# Shaping a minibinder against Csx3

The target is the CRISPR-associated protein Csx3 from Sulfurimonadaceae.

Target sequence: MIIFTSTKSILNSILITFEIEGGITDPEEVFSTPLPDVPQNMGVILSGRGPIWLYARLVHHFHPARWVAIHDPRIGYIVVQSHVKERHEGEILEGVI

Starting sequence of the 86-residue minibinder: SMKDKLKALYNKLKEVAEEFKDDEEYEDAYNYAMPMMPLVQYYIDNGDRSKITDFQVRAILSYIEEEAGKNVDWLEYLFFPDELNQ

Every structure and outcome here is a computational prediction, and none has been measured in the laboratory.

## Binder helices 2 and 3

The first mutant, A59F in helix 3, ranks lower than the starting design, which remains the reference. Neither has a reliable placement on the target, so contacts cannot explain the difference.

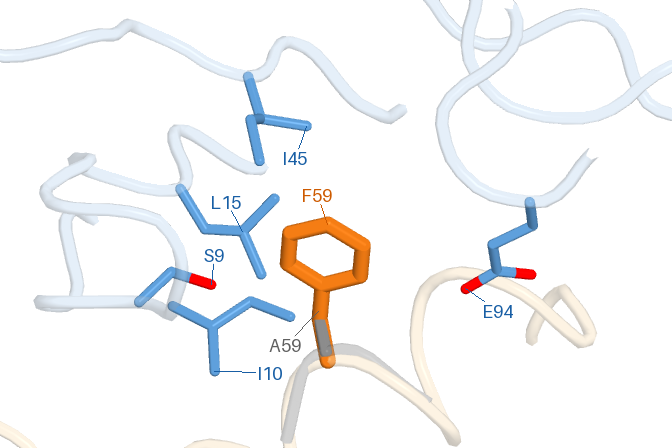
A59F near target S9, I10, L15, I45 and E94, with the old binder overlaid on the new pose, the old side chain gray, the new one orange and target residues blue. The close-ups each come from a single predicted structure, whose polar contacts are dashed; the text follows the consensus of the predictions, so the two can differ.

D28Y, in helix 2, is predicted to impair binding. A small acid gives way to an aromatic ring, but the binder still finds no definite site.

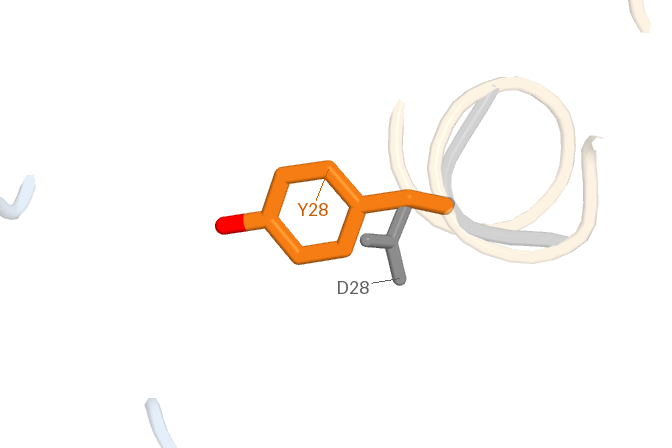
D28Y, with no target residue near enough to draw.

With P35D and F55W together, the design is expected to be a far stronger binder, and it becomes the reference. A defined complex now appears. In helix 2, D35 lies against target H83 and hydrogen-bonds to it. In helix 3, W55 nestles among target V38, Q40, H61, F62, P64 and A65, and hydrogen-bonds to the backbone of V38. Tryptophan offers a broader ring system than phenylalanine and an NH donor, which plausibly suits this partly nonpolar site, although this mutant cannot divide the credit between its mutations.

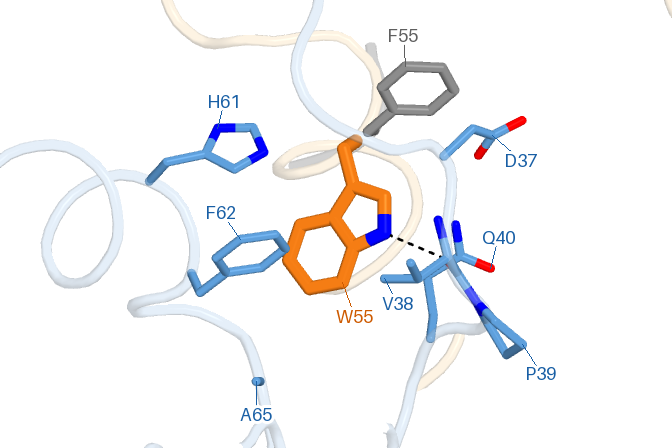
F55W among target V38, Q40, H61, F62 and A65.

W55V is predicted to bind far worse than this new reference. Valine touches only target D37, and the binder's T53 and Q56 lose target H61. A short, branched side chain apparently cannot span the site, and it has no donor to replace the ring NH.

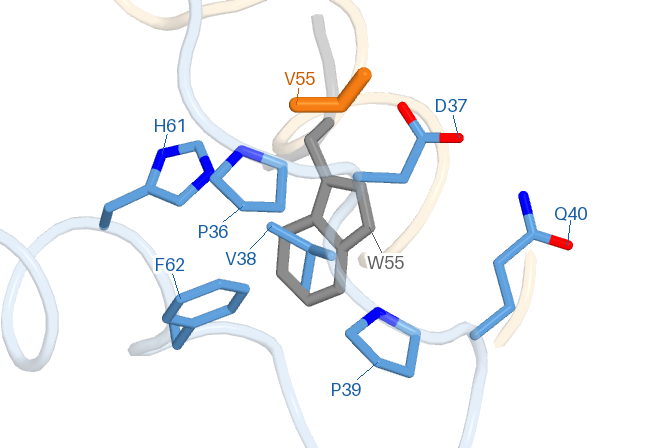
W55V beside target D37, V38, Q40, H61 and F62.

The pair Y32R and E67Y ranks far lower. In the reference, binder Y32 rests on target P64 and H83 and hydrogen-bonds to the P64 backbone, while binder E67 forms a hydrogen bond with target N41 and a salt bridge with target R66. The mutant has no dependable pose, which could reflect the lost ring, the lost negative charge or both.

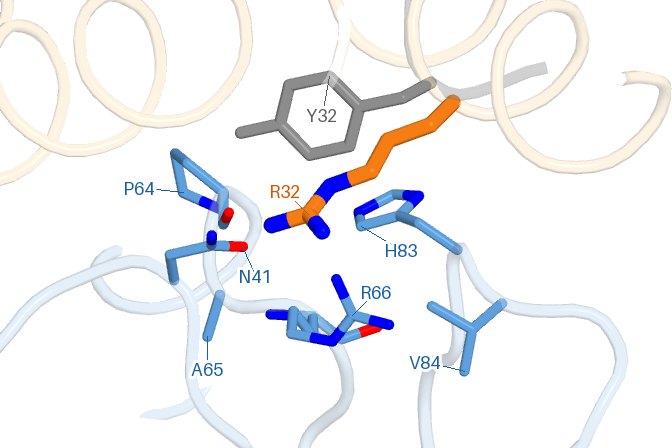
Y32R overlaid on the reference pose, near target P64, R66 and H83.

Restoring the original proline with D35P is expected to give a weaker binder. Proline only grazes target H83 and loses the hydrogen bond, and the neighboring binder residue M36 also leaves that histidine. The complex persists with F55W as the only change from the start, suggesting that tryptophan establishes the pose and aspartate reinforces it.

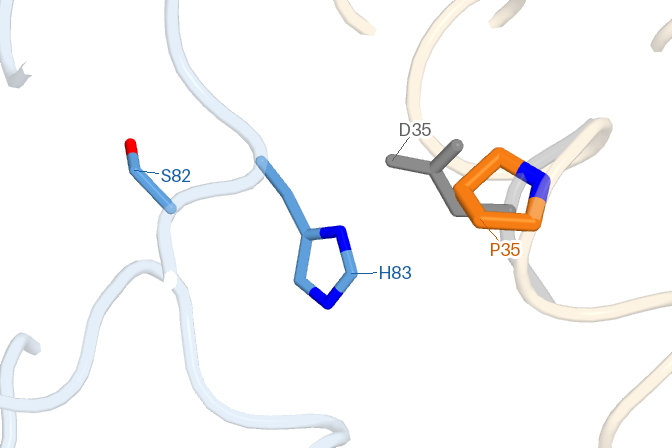
D35P beside target S82 and H83.

Combining W55K with Y63L is predicted to impair binding severely. Binder Y63 only brushes target N41 and R66, whereas W55 has an extensive footprint that a slender, charged lysine is unlikely to reproduce. Position 55 is the likelier reason that no clear pose survives, though the effects are not separated.

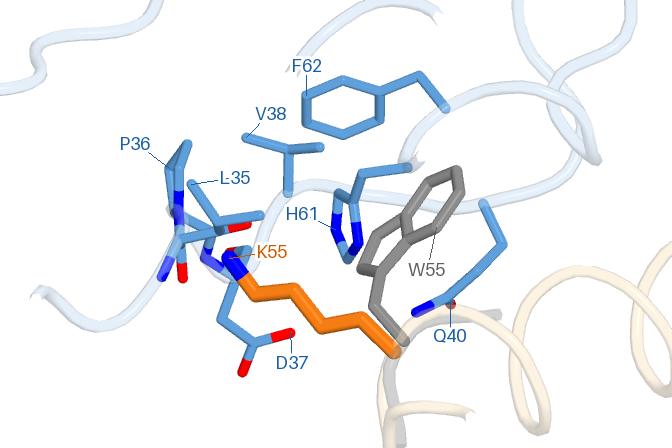
W55K overlaid on the reference pose, near target V38, Q40, H61 and F62.

## Around target H63, P64 and H83

The mutant carrying I60A and E66V ranks far lower. Binder I60 normally sits against target P64, and binder E66 hydrogen-bonds to target N41. Alanine shortens the first side chain and valine removes the polar group of the second; either could account for the now uncertain placement.

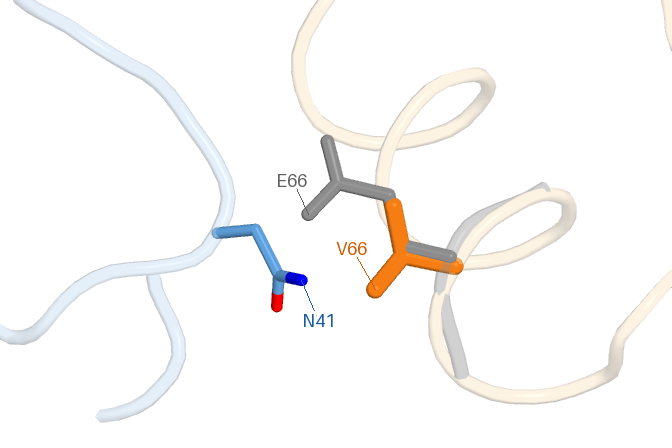
E66V overlaid on the reference pose, beside target N41.

L39Q with A59V is expected to make a much weaker binder. In the reference, binder L39 leans on target H63, and binder A59 fits against target Q40 and P64. No reliable complex remains, perhaps because glutamine makes a nonpolar contact polar, or because valine crowds a space suited to a methyl group.

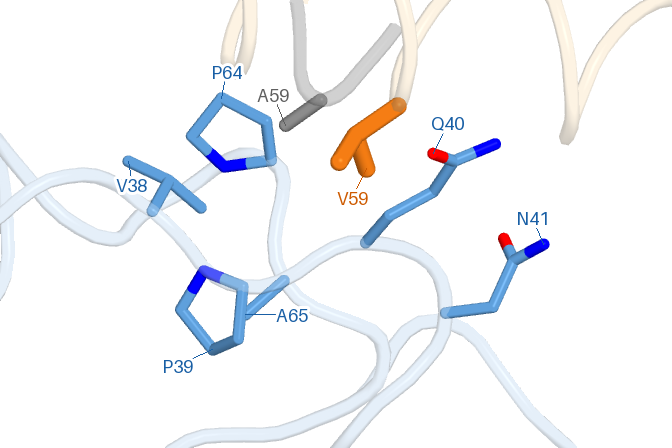
A59V near target V38, Q40, N41 and P64.

On its own, I60F is predicted to bind far worse. The isoleucine that met target P64 becomes a bulkier, flat ring, and the binder no longer docks convincingly. Hydrophobicity alone seems insufficient at this position.

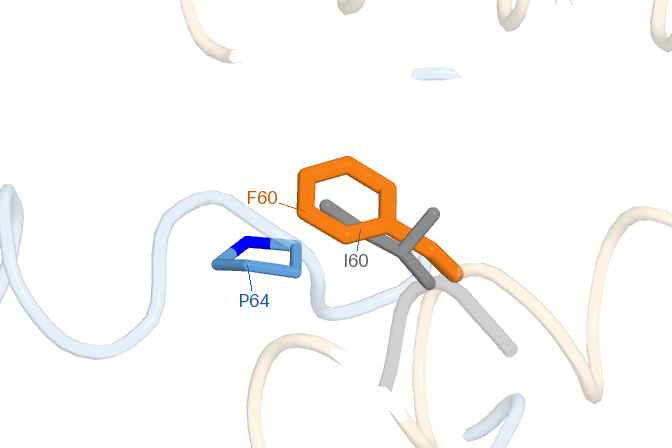
I60F beside target P64.

Introducing two tyrosines, D28Y and D35Y, is predicted to impair binding. Binder Y28 still contacts target V84 and K85, and Y35 still contacts target H83, but the aspartates' hydrogen bonds to the K85 backbone and to H83 are gone. Removing a negative charge near target E86 does not rescue the pair, which suggests that these polar bonds are worth more than added bulk.

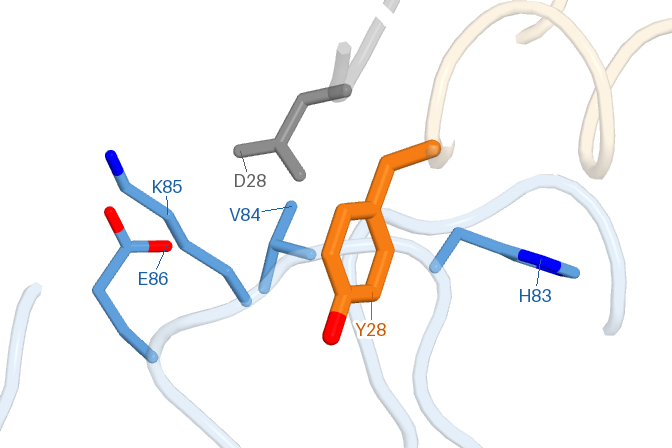
D28Y near target H83, V84, K85 and E86.

L39A ranks far below the reference. Alanine scarcely reaches target H63, and the disturbance spreads: binder Y43 loses its hydrogen bond to target H60, and W55 trades its bond to the target V38 backbone for one to D37. Leucine may therefore act as a spacer that keeps the rest of the interface aligned.

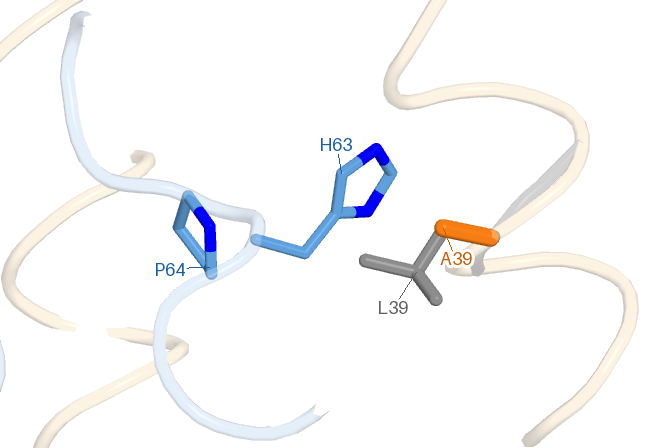
L39A beside target H63 and P64.

Together, M36V and W55E are expected to yield a far weaker binder. The reference's M36 stretches across target H63, P64 and H83, a reach that valine lacks, while glutamate puts a charge in place of the tryptophan ring. The pose becomes unreliable, consistent with the importance of W55, although M36V may contribute.

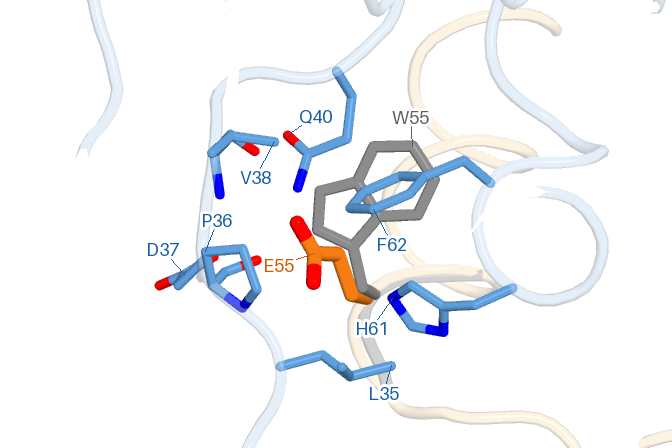
W55E overlaid on the reference pose, near target D37, V38, H61 and F62.

I60L is predicted to bind much worse. Leucine has the same atoms as isoleucine but branches farther from the backbone, and it makes only glancing contact with target P64. Binder W55 also loses target Q40, F62 and its hydrogen bond to V38. Taken with I60F, this implies that position 60 depends on isoleucine's particular shape.

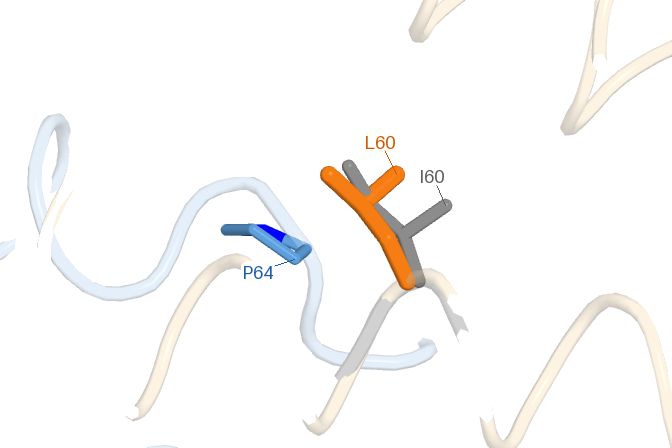
I60L beside target P64.

The double mutant D35Y and M36E ranks lower. Binder Y35 stays against target H83 but hydrogen-bonds to target Q81 instead. Binder E36 gains hydrogen bonds to target H63 and H83 while giving up methionine's packing against H63 and P64. New hydrogen bonds need not repay lost nonpolar contact, possibly because polar groups must shed water to form them.

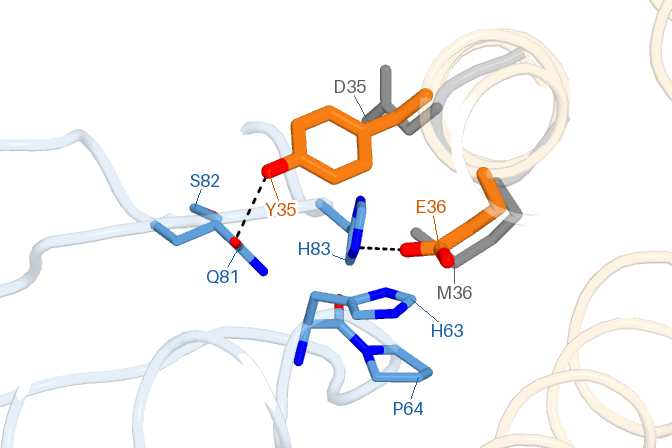
M36E and D35Y near target H63, P64, Q81 and H83.

## Around target N41, R66, V84 and K85

D28E combined with E66S is predicted to impair binding greatly. The first mutation keeps the charge but lengthens the side chain that bonds to the target K85 backbone; the second shortens the one that bonds to target N41. Reach may matter at either site, but without a trustworthy pose the cause stays open.

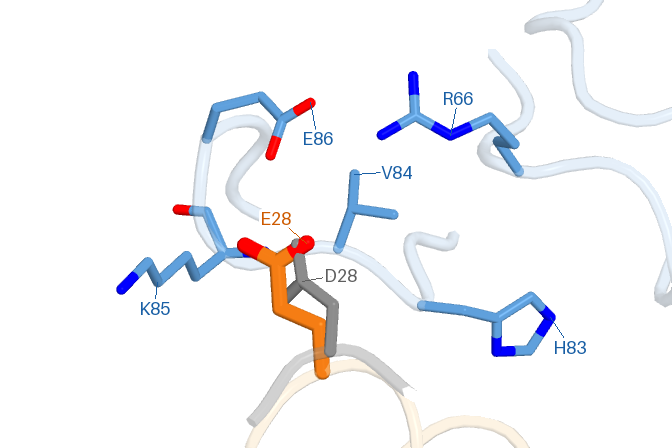
D28E near target H83, V84, K85 and E86.

A much weaker binder is expected from E27L with Y32L. Binder position 27 hardly meets target K85 before or after. At position 32, however, leucine loses tyrosine's hydrogen bond and packing with target P64 and only skims target H83. The contacts point to Y32L as the main cost, though it is not tested alone.

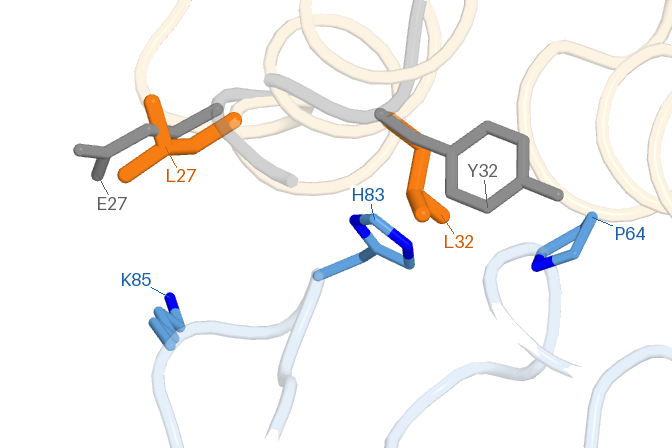
Y32L and E27L near target P64, H83 and K85.

Y63F is predicted to improve binding, and this mutant becomes the reference. Tyrosine made only marginal contact with target N41 and R66, whereas phenylalanine settles against target R66 and V84. Removing the hydroxyl probably lets the ring fit more closely against the valine and the nonpolar stem of the arginine.

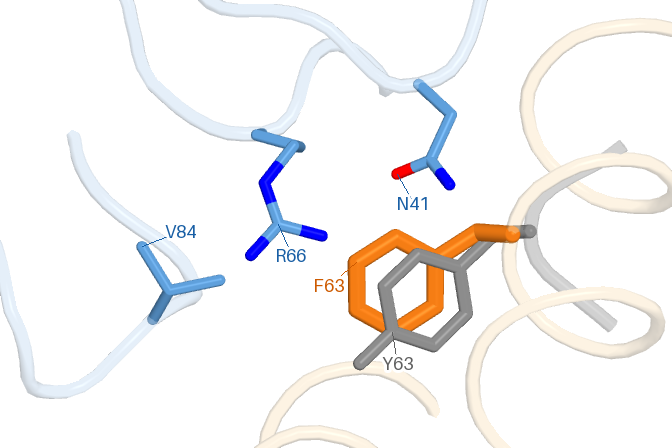
Y63F among target N41, R66 and V84.

Q56F together with F63Y ranks far lower than that reference. Binder Q56 contacts target H61 and P64 and hydrogen-bonds to the H61 backbone; phenylalanine keeps only P64. The restored Y63 turns to target H83, from which binder D35 and M36 both withdraw. The drop is larger than the gain from Y63F, so losing glutamine probably adds a cost of its own.

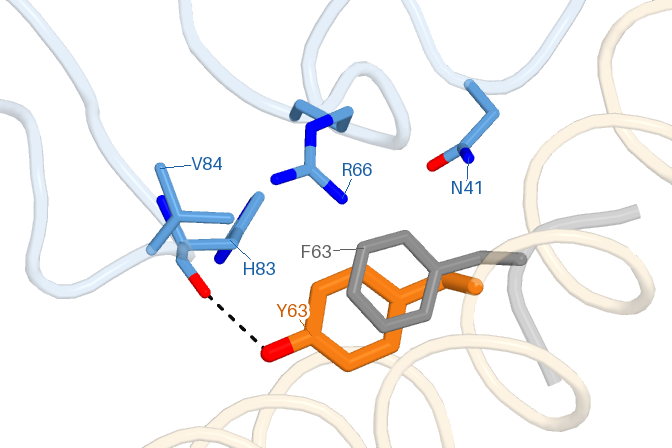
F63Y near target N41, R66, H83 and V84.

## The whole interface

The best design overall carries P35D, F55W and Y63F. It has a confidently modelled interface and is predicted to bind far better than the start.

Final sequence: SMKDKLKALYNKLKEVAEEFKDDEEYEDAYNYAMDMMPLVQYYIDNGDRSKITDWQVRAILSFIEEEAGKNVDWLEYLFFPDELNQ

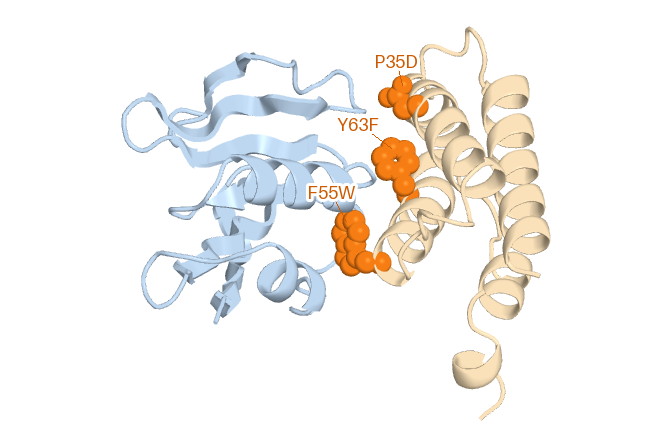
The final complex, with the target pale blue, the binder pale orange and the side chains from P35D, F55W and Y63F as orange spheres.

The predictions favor a binder that lays two helices across the target's V38–N41, H60–R66 and H83–K85 segments. On binder helix 3, they favor tryptophan at 55, to cover the surface between target V38 and F62 and bond to the V38 backbone; isoleucine at 60, against target P64; and phenylalanine at 63, against target R66 and V84. On helix 2, they favor aspartate at 35, bonded to target H83, and leucine at 39, against target H63.

Evidence from paired mutations is less direct, but it supports keeping the binder's aromatic Y32, long nonpolar M36 and small A59 around target P64, along with the hydrogen-bonding D28, Q56, E66 and E67. The predictions disfavor a small or charged residue at 55, a shortened side chain at 39, a differently shaped hydrophobe at 60 and a ring hydroxyl at 63.